Engineer: The target is UspA, a universal stress protein from Enterobacteriaceae: MNRILVAYDGSDPAKEAMSFASELARHYNSELYVIAVCQLPEFGGEVEMQDFVSRTQSYFNQMMRNLKKQYPELKKETKFHVAMGHPAEQILRYADTHSIDHIVVGHRGKTLFSRWLLGSVARQVVDHALCPVTVVRK

The starting design is a 92-residue minibinder: EPEVVIVVVDEGNIRVVTPVYPPGATPSEAAELDGEAVDSDDPALVRAARRWARHRARVRRDAARRLGDGSDDPTEVIVFITRRQLEERAAQ

The two are predicted to dock like this:
């Protein structure tokens, strides 16, 4: 286990996944990759899209800064990435591009209407990943 | 072909599940139908899973301690892995 990818969106399940991935990387002396995906809206002219992207990038950049403060024990070579698009699609593409050999996700994201909605990102990652996927749940 | 094995680590218990129902279910669907999946009776696979997952039980406990507040129940870890991948990782 050399390259571990964890998906992070600031939710409590994502924090649990992050803690597990951090400890897993320490145990195996693995490289840790952290991805946050900003989901794009379905609508929008150019002006609404540009405004959404700008505000969302600022939000995610702040979240990543806060994450680094919460986990000061992370190795300096830990890679942090913010992607724009469909969360599962971006996670899977990033994993393939960076030769990730283990993916860690939380059981649920910020949308908590049902256990199956929590499965939307995790389900797609689990069902399409070419490497092992760990789902952390409570 | 490549069959997905579900390894559940919960309170030091390791359960290896092979998805069975419904036919054609995706790995995530099989995990949600845990009561209808069949525990593996392959002793080599179960031994490999236990060898591979023992360090994960410690990692899970340490991660739960770092969260600190309100985590009185241990975090469950569910690993979706192919039989081949599990055997490779259990050997090292």
């Amino acid at each position: 286990m050399n390259r571990i990818l964890v998906a992070y969106d600031g939710s409590d399940p994502a924090k649990e996944a992050m803690s597990f991935a951090s400890e897993l990387a320490r145990h195996y002396n693995s490289e840790l990759y952290v991805i946050a995906v900003c989901q794009l809206p379905e609508f929008g002219g150019e002006v609404e899209m540009q405004d959404f992207v700008s505000r969302t990038q600022s939000y995610f950049n702040q979240m990543m800064r806060n994450l680094k403060k919460q986990y000061p024990e992370l190795k300096k070579e830990t890679k942090f990435h913010v992607a724009m698009g469909h969360p599962a699609e971006q996670i899977l593409r990033y994993a393939d591009t960076h030769s990730i050999d283990h993916i860690v996700v939380g059981h649920r994201g910020k949308t908590l209407f049902s256990r199956w909605l929590l499965g939307s990102v995790a389900r797609q990652v689990v069902d399409h990943a070419l490497c092992p996927v760990t789902v952390v749940r409570k | 072909e490549p069959e997905v094995v579900i390894v559940v680590v919960d309170e030091g218990n390791i359960r290896v599940v092979t998805p069975v129902y419904p036919p054609g279910a995706t790995p995530s669907e099989a995990a949600e139908l845990d009561g209808e999946a069949v525990d593996s009776d392959d002793p080599a696979l179960v031994r490999a899973a236990r060898r591979w997952a023992r360090h994960r039980a410690r990692v899970r406990r340490d991660a739960a301690r770092r969260l600190g507040d309100g985590s009185d129940d241990p975090t469950e870890v569910i690993v979706f892995i192919t039989r081949r991948q599990l055997e490779e990782r259990a050997a090292q």

How does it sit?

Analyst: All structures and binding outcomes here come from computation, not measurement. The binder's fourth strand pairs with the target's strand from V133 to R137. Its second helix lies across the target's F20, E23, L24 and H27, its first helix reaches W116, R123 and D127, and its third covers P132. This design is our template until a mutant outperforms it.

Engineer: The binder's I81, on the pairing strand, rests against the target's P132. What does I81V do?

Analyst: Predicted affinity falls, and the mutant has no reliable pose. Valine is one carbon smaller and may cover the proline ring less well.

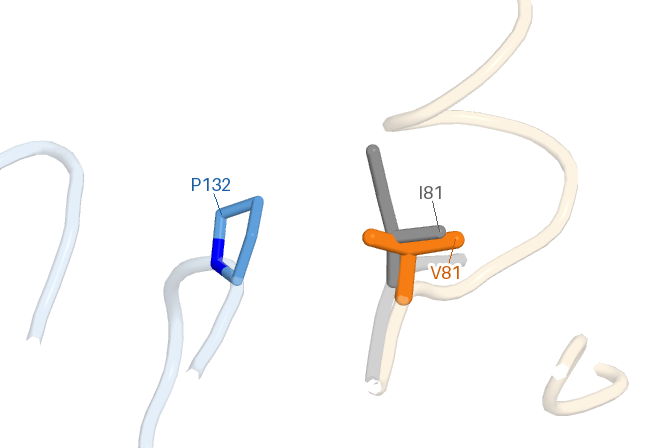
I81V beside P132, with the old side chain gray, the new one orange and target residues blue. Dashes in these pictures mark polar contacts in a single prediction; the text counts only contacts that most of the models share.

Engineer: On the same strand, E76 pairs backbones with the target's R137, packs against it and forms a salt bridge. What about E76K?

Analyst: It is predicted to bind far more weakly, with no dependable placement. A positive charge beside arginine could be repulsive.

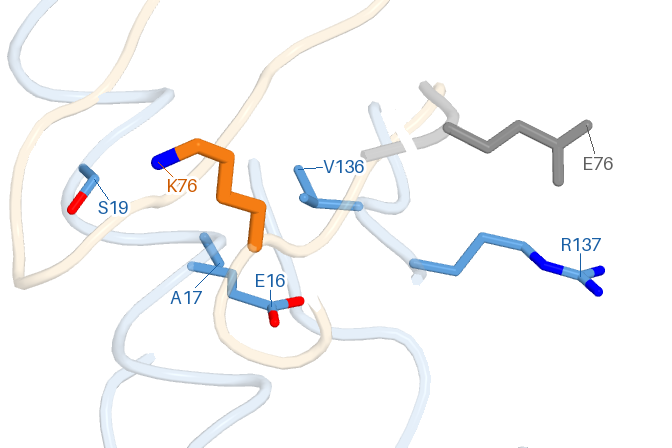
E76K laid onto the template's pose, with the target's E16, A17, S19, V136 and R137.

Engineer: In the second helix, A63 touches the target's S19 and E23. And A63S?

Analyst: Predicted affinity holds steady. Serine hydrogen-bonds to S19 and still touches E23, while the binder's R66 stops packing on E23. A small polar group seems tolerated, but the template keeps alanine.

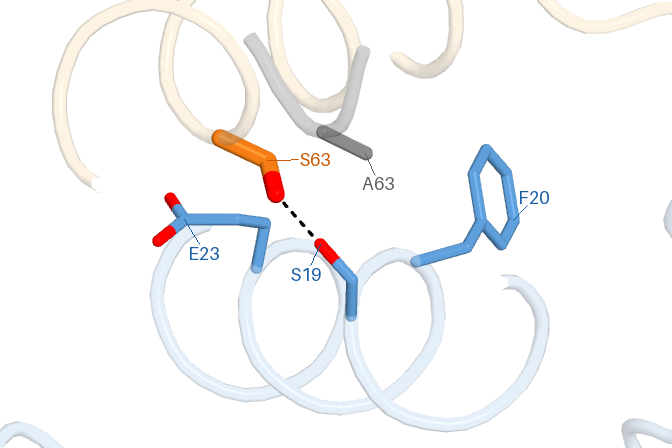
A63S with the target's S19, F20 and E23.

Engineer: R89, in the third helix, hydrogen-bonds to the backbone of the target's D101 and lies against P132. What happens with R89E?

Analyst: The modelled interface is about as good as before, so the template stands. Glutamate only grazes M1 and P132, and the binder's R66 shifts from E23 toward Q70 and Y71. The bond to D101 appears dispensable.

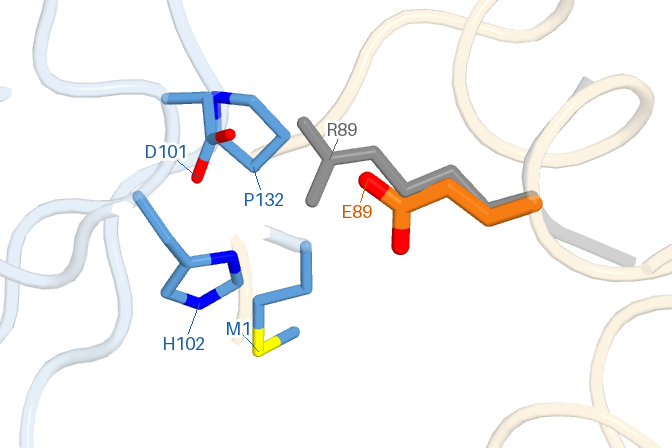
R89E near the target's M1, D101, H102 and P132.

Engineer: And R89S, replacing that same arginine with something short?

Analyst: That is predicted to weaken binding, and no trustworthy pose emerges. Since glutamate is tolerated, lost reach is a likelier cause than lost positive charge.

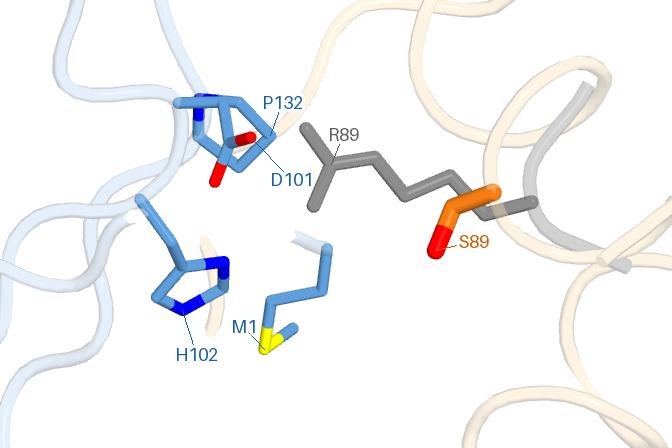
R89S with the target's M1, D101, H102 and P132.

Engineer: Back at the glutamate facing the target's R137, what does E76H give?

Analyst: Predicted affinity is essentially unchanged, and the template stays. Histidine keeps the backbone pairing and the packing on R137, and the binder's A31 picks up W116. The salt bridge is gone, so it does not seem essential.

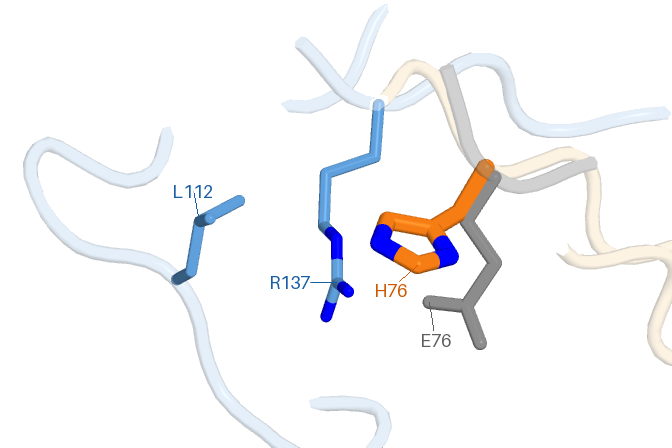
E76H beside the target's L112 and R137.

Engineer: What if R89Y puts a ring where arginine meets the target's D101 and P132?

Analyst: The modelled interface deteriorates, leaving the pose uncertain. Length alone is apparently insufficient; this spot may prefer a flexible, charged side chain, as arginine and glutamate both are.

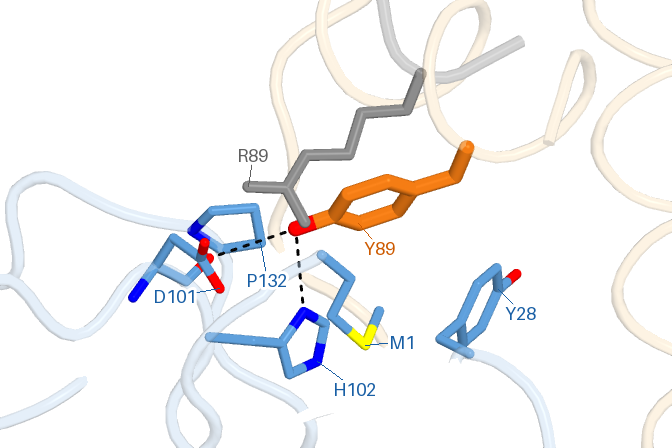
R89Y among the target's M1, Y28, D101, H102 and P132.

Engineer: How does E76L fare in place of the glutamate against the target's R137?

Analyst: Predicted affinity falls sharply, with no convincing pose. Unlike glutamate or histidine, leucine offers arginine no polar partner, which may matter.

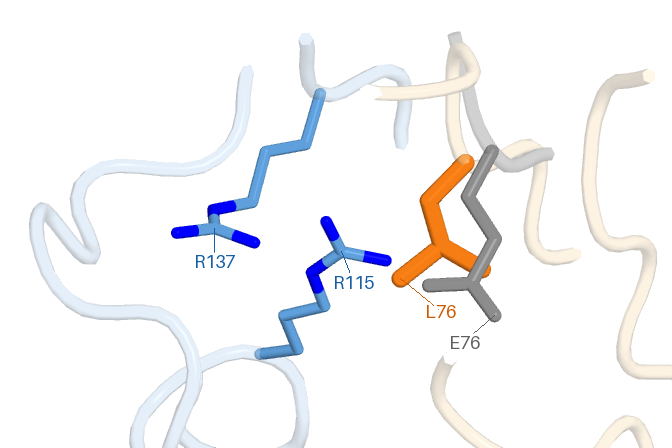
E76L with the target's R115 and R137.

Engineer: And E76I, at that same contact with R137?

Analyst: It too is predicted to bind much more weakly and cannot be placed with confidence. Isoleucine generally suits strands, so the likelier need is for a polar side chain without a firm positive charge.

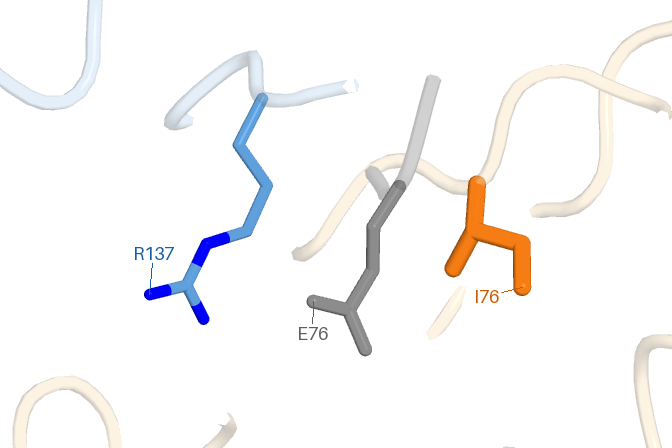
E76I next to the target's R137.

Engineer: The binder's E3 is in a loop with no lasting target contact. What comes of E3D?

Analyst: Predicted affinity rises greatly, and this mutant becomes the template. Aspartate makes no lasting contact either. Elsewhere, the binder's I6 gains the target's W116, and R66 trades packing on E23 for contacts with Q70 and Y71. The effect is presumably indirect, and the contacts do not explain its size.

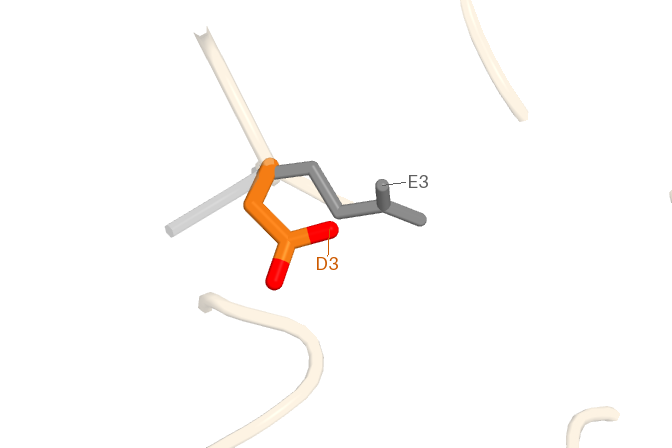
E3D, with no target residue close enough to draw.

Engineer: In this template, D62 lies against the target's like-charged E23. A63 touches S19 and F20, with a backbone hydrogen bond to S19. F80 covers V126 and V135 and pairs backbones with V133. What about D62R+A63L+F80V?

Analyst: The modelled interface deteriorates badly. R62 forms a salt bridge with E23, L63 keeps the packing but loses the hydrogen bond, and V80 no longer reaches V135. The binder's I6 and R66 lose their recent gains, although E32 and I78 add contacts. Crowding at 63 or lost bulk at 80 could be responsible, but the substitutions cannot be judged separately.

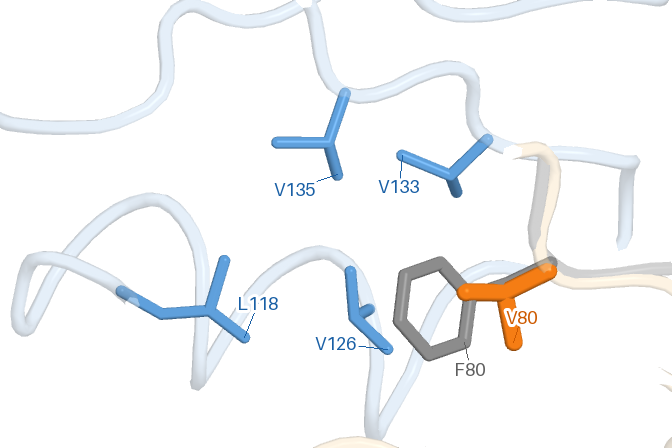
F80V with the target's L118, V126, V133 and V135.

Engineer: D34 is another binder loop residue with no consistent target contact. What does D34V do?

Analyst: It is predicted to weaken binding greatly. Valine also stays off the target. The binder's R56 gains F20, but D62 stops packing on E23 and A63 leaves S19. Aspartate may help shape the loop, though the contacts give no direct explanation.

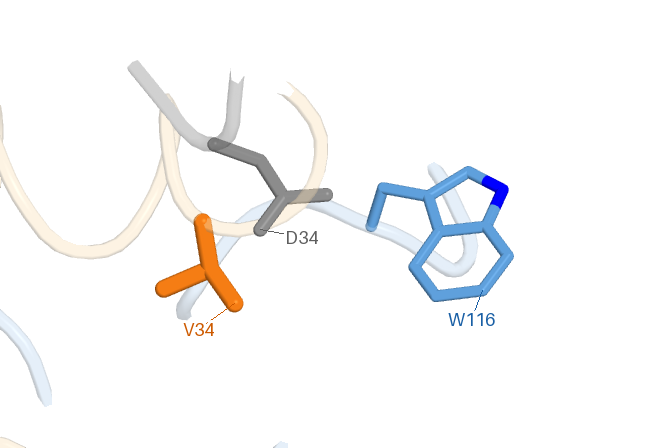
D34V and the target's W116.

Engineer: R66, in the second helix, now hydrogen-bonds to the backbone of the target's Q70, lies on Y71 and forms a salt bridge with E73. And R66T?

Analyst: Predicted affinity falls steeply. Threonine merely brushes S19, E23 and Y71, and the binder's I6 loses W116. It probably lacks both the reach and the charge this patch suits.

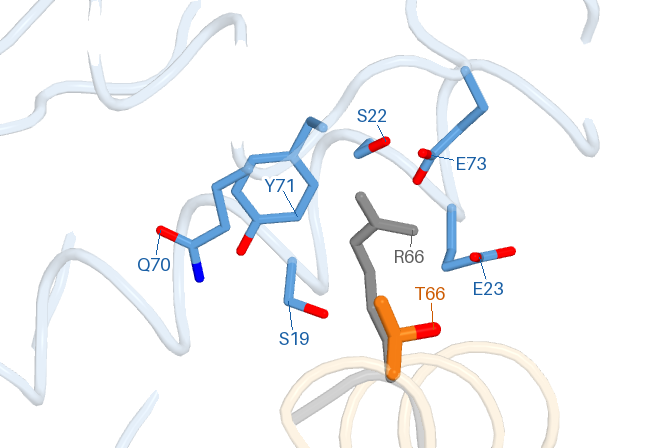
R66T with the target's S19, S22, E23, Q70, Y71 and E73.

Engineer: On the pairing strand, I78 touches the target's W116 and bonds to V135 through the backbone. How does I78L do?

Analyst: The modelled interface improves, and the substitution joins E3D in the template. Leucine keeps both contacts, while the binder's V17 also meets W116. Moving the side-chain branch outward may let the tryptophan settle better.

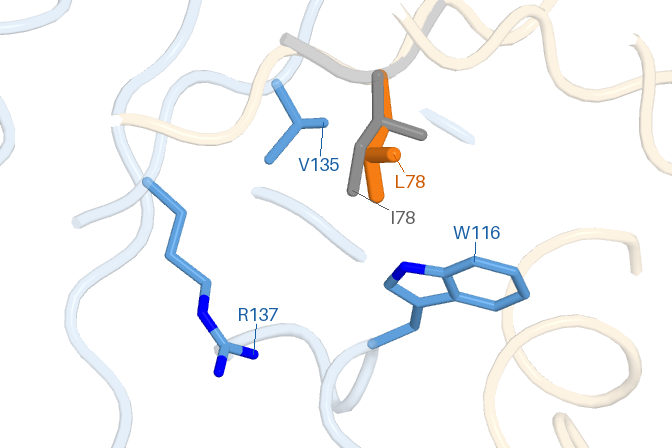
I78L with the target's W116, V135 and R137.

Engineer: P19, in the binder's second strand, has no regular contact with the target. What about P19A?

Analyst: The mutant is predicted to bind far more weakly. Alanine makes no steady contact, but the second helix changes partners: V59 loses the target's F20, D62 leaves E23, and R66 returns to E23, close to the like-charged R26. Proline's rigidity may help hold the binder's shape.

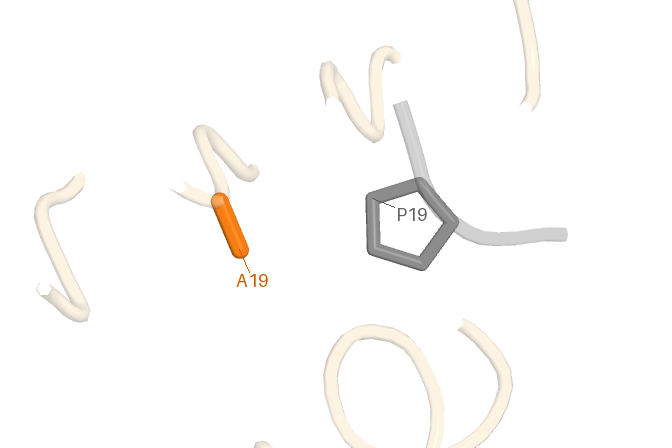
P19A with the old binder laid onto the new pose and no target residue near enough to draw.

Engineer: Q85, in the third helix, hydrogen-bonds to the backbone of the target's L130 and rests on C131 and P132. What happens with Q85N?

Analyst: Predicted affinity falls a long way, and no credible pose remains. Asparagine has the same amide on a shorter arm, which probably cannot reach that backbone.

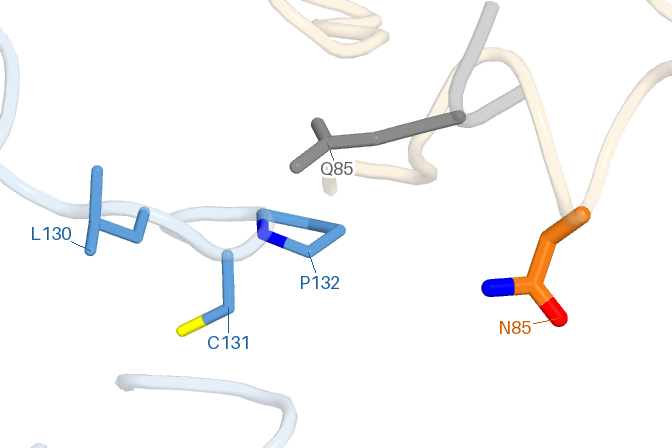
Q85N laid onto the template's pose, with the target's L130, C131 and P132.

Engineer: The binder's A31 grazes the target's W116, R56 touches L24, and T75 skims E16 and V136 through K138. What does A31V+R56F+T75V give?

Analyst: The combination is predicted to strengthen binding and becomes the template. V31 has no steady contact, F56 nestles among M1, F20, L24 and Y28, and V75 rests on K138. Nearby, the binder's W52 bonds to Y28, and R58 and D62 engage H27, while H55 leaves H27 and V17 leaves W116. An aromatic ring plausibly suits that hydrophobic patch, but no single substitution can be credited.

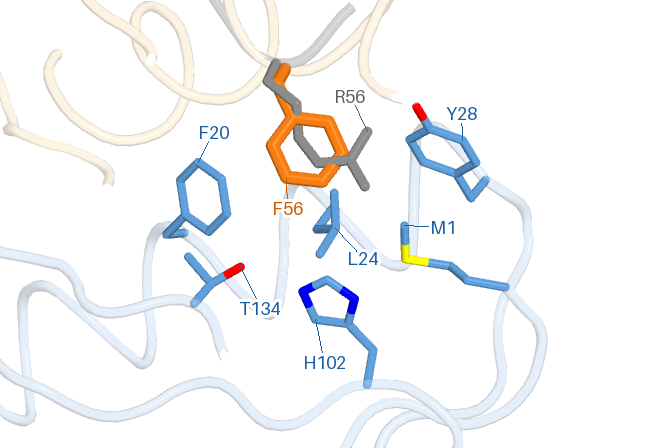
R56F among the target's M1, F20, L24, Y28, H102 and T134.

Engineer: S28, in the first helix, touches the target's R123 and hydrogen-bonds to D127 through both backbone and side chain. And S28W?

Analyst: Predicted affinity stays about level, so the template keeps serine. Tryptophan retains R123 and the backbone bond and adds packing on L118, perhaps offsetting the lost side-chain bond.

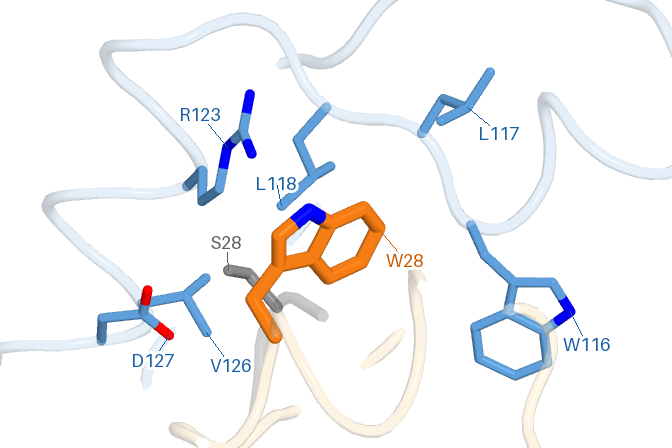
S28W with the target's W116, L117, L118, R123, V126 and D127.

Engineer: Which design comes out best overall?

Analyst: The one carrying E3D+A31V+R56F+T75V+I78L, which has a confidently modelled interface and is predicted to bind far more tightly than the start: EPDVVIVVVDEGNIRVVTPVYPPGATPSEAVELDGEAVDSDDPALVRAARRWARHFARVRRDAARRLGDGSDDPVEVLVFITRRQLEERAAQ

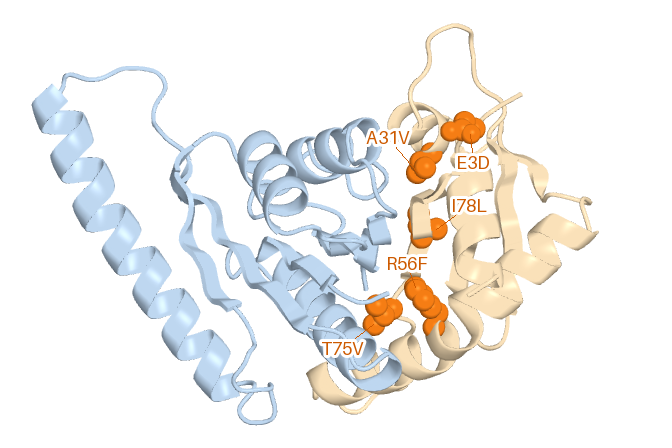
The whole final complex, with the target pale blue, the binder pale orange and side chains that differ from the start as orange spheres.

Engineer: So what does this target want from a binder?

Analyst: The predictions favor a strand paired with the target's V133 to R137. Along it, they favor glutamate or histidine at binder position 76, leucine at 78 and isoleucine at 81, with F80 covering the target's V126 and V135. Around the target's P132, they favor glutamine's reach at 85 and a flexible, charged side chain at 89.

In the best design, the second helix sets hydrophobic F56 and V59 against the target's F20 and L24, though F56 is supported only as part of a combination. Position 63 accepts alanine or serine, and 66 favors a long, positive arginine toward the target's Y71 and E73. Beside the target's D127, position 28 takes serine or tryptophan. Away from the interface, the predictions favor the binder's D3, P19 and D34.

They argue against lysine or aliphatic residues at 76, shorter side chains at 66, 81 and 85, serine or tyrosine at 89, and assuming that a residue is free to change because it does not touch the target.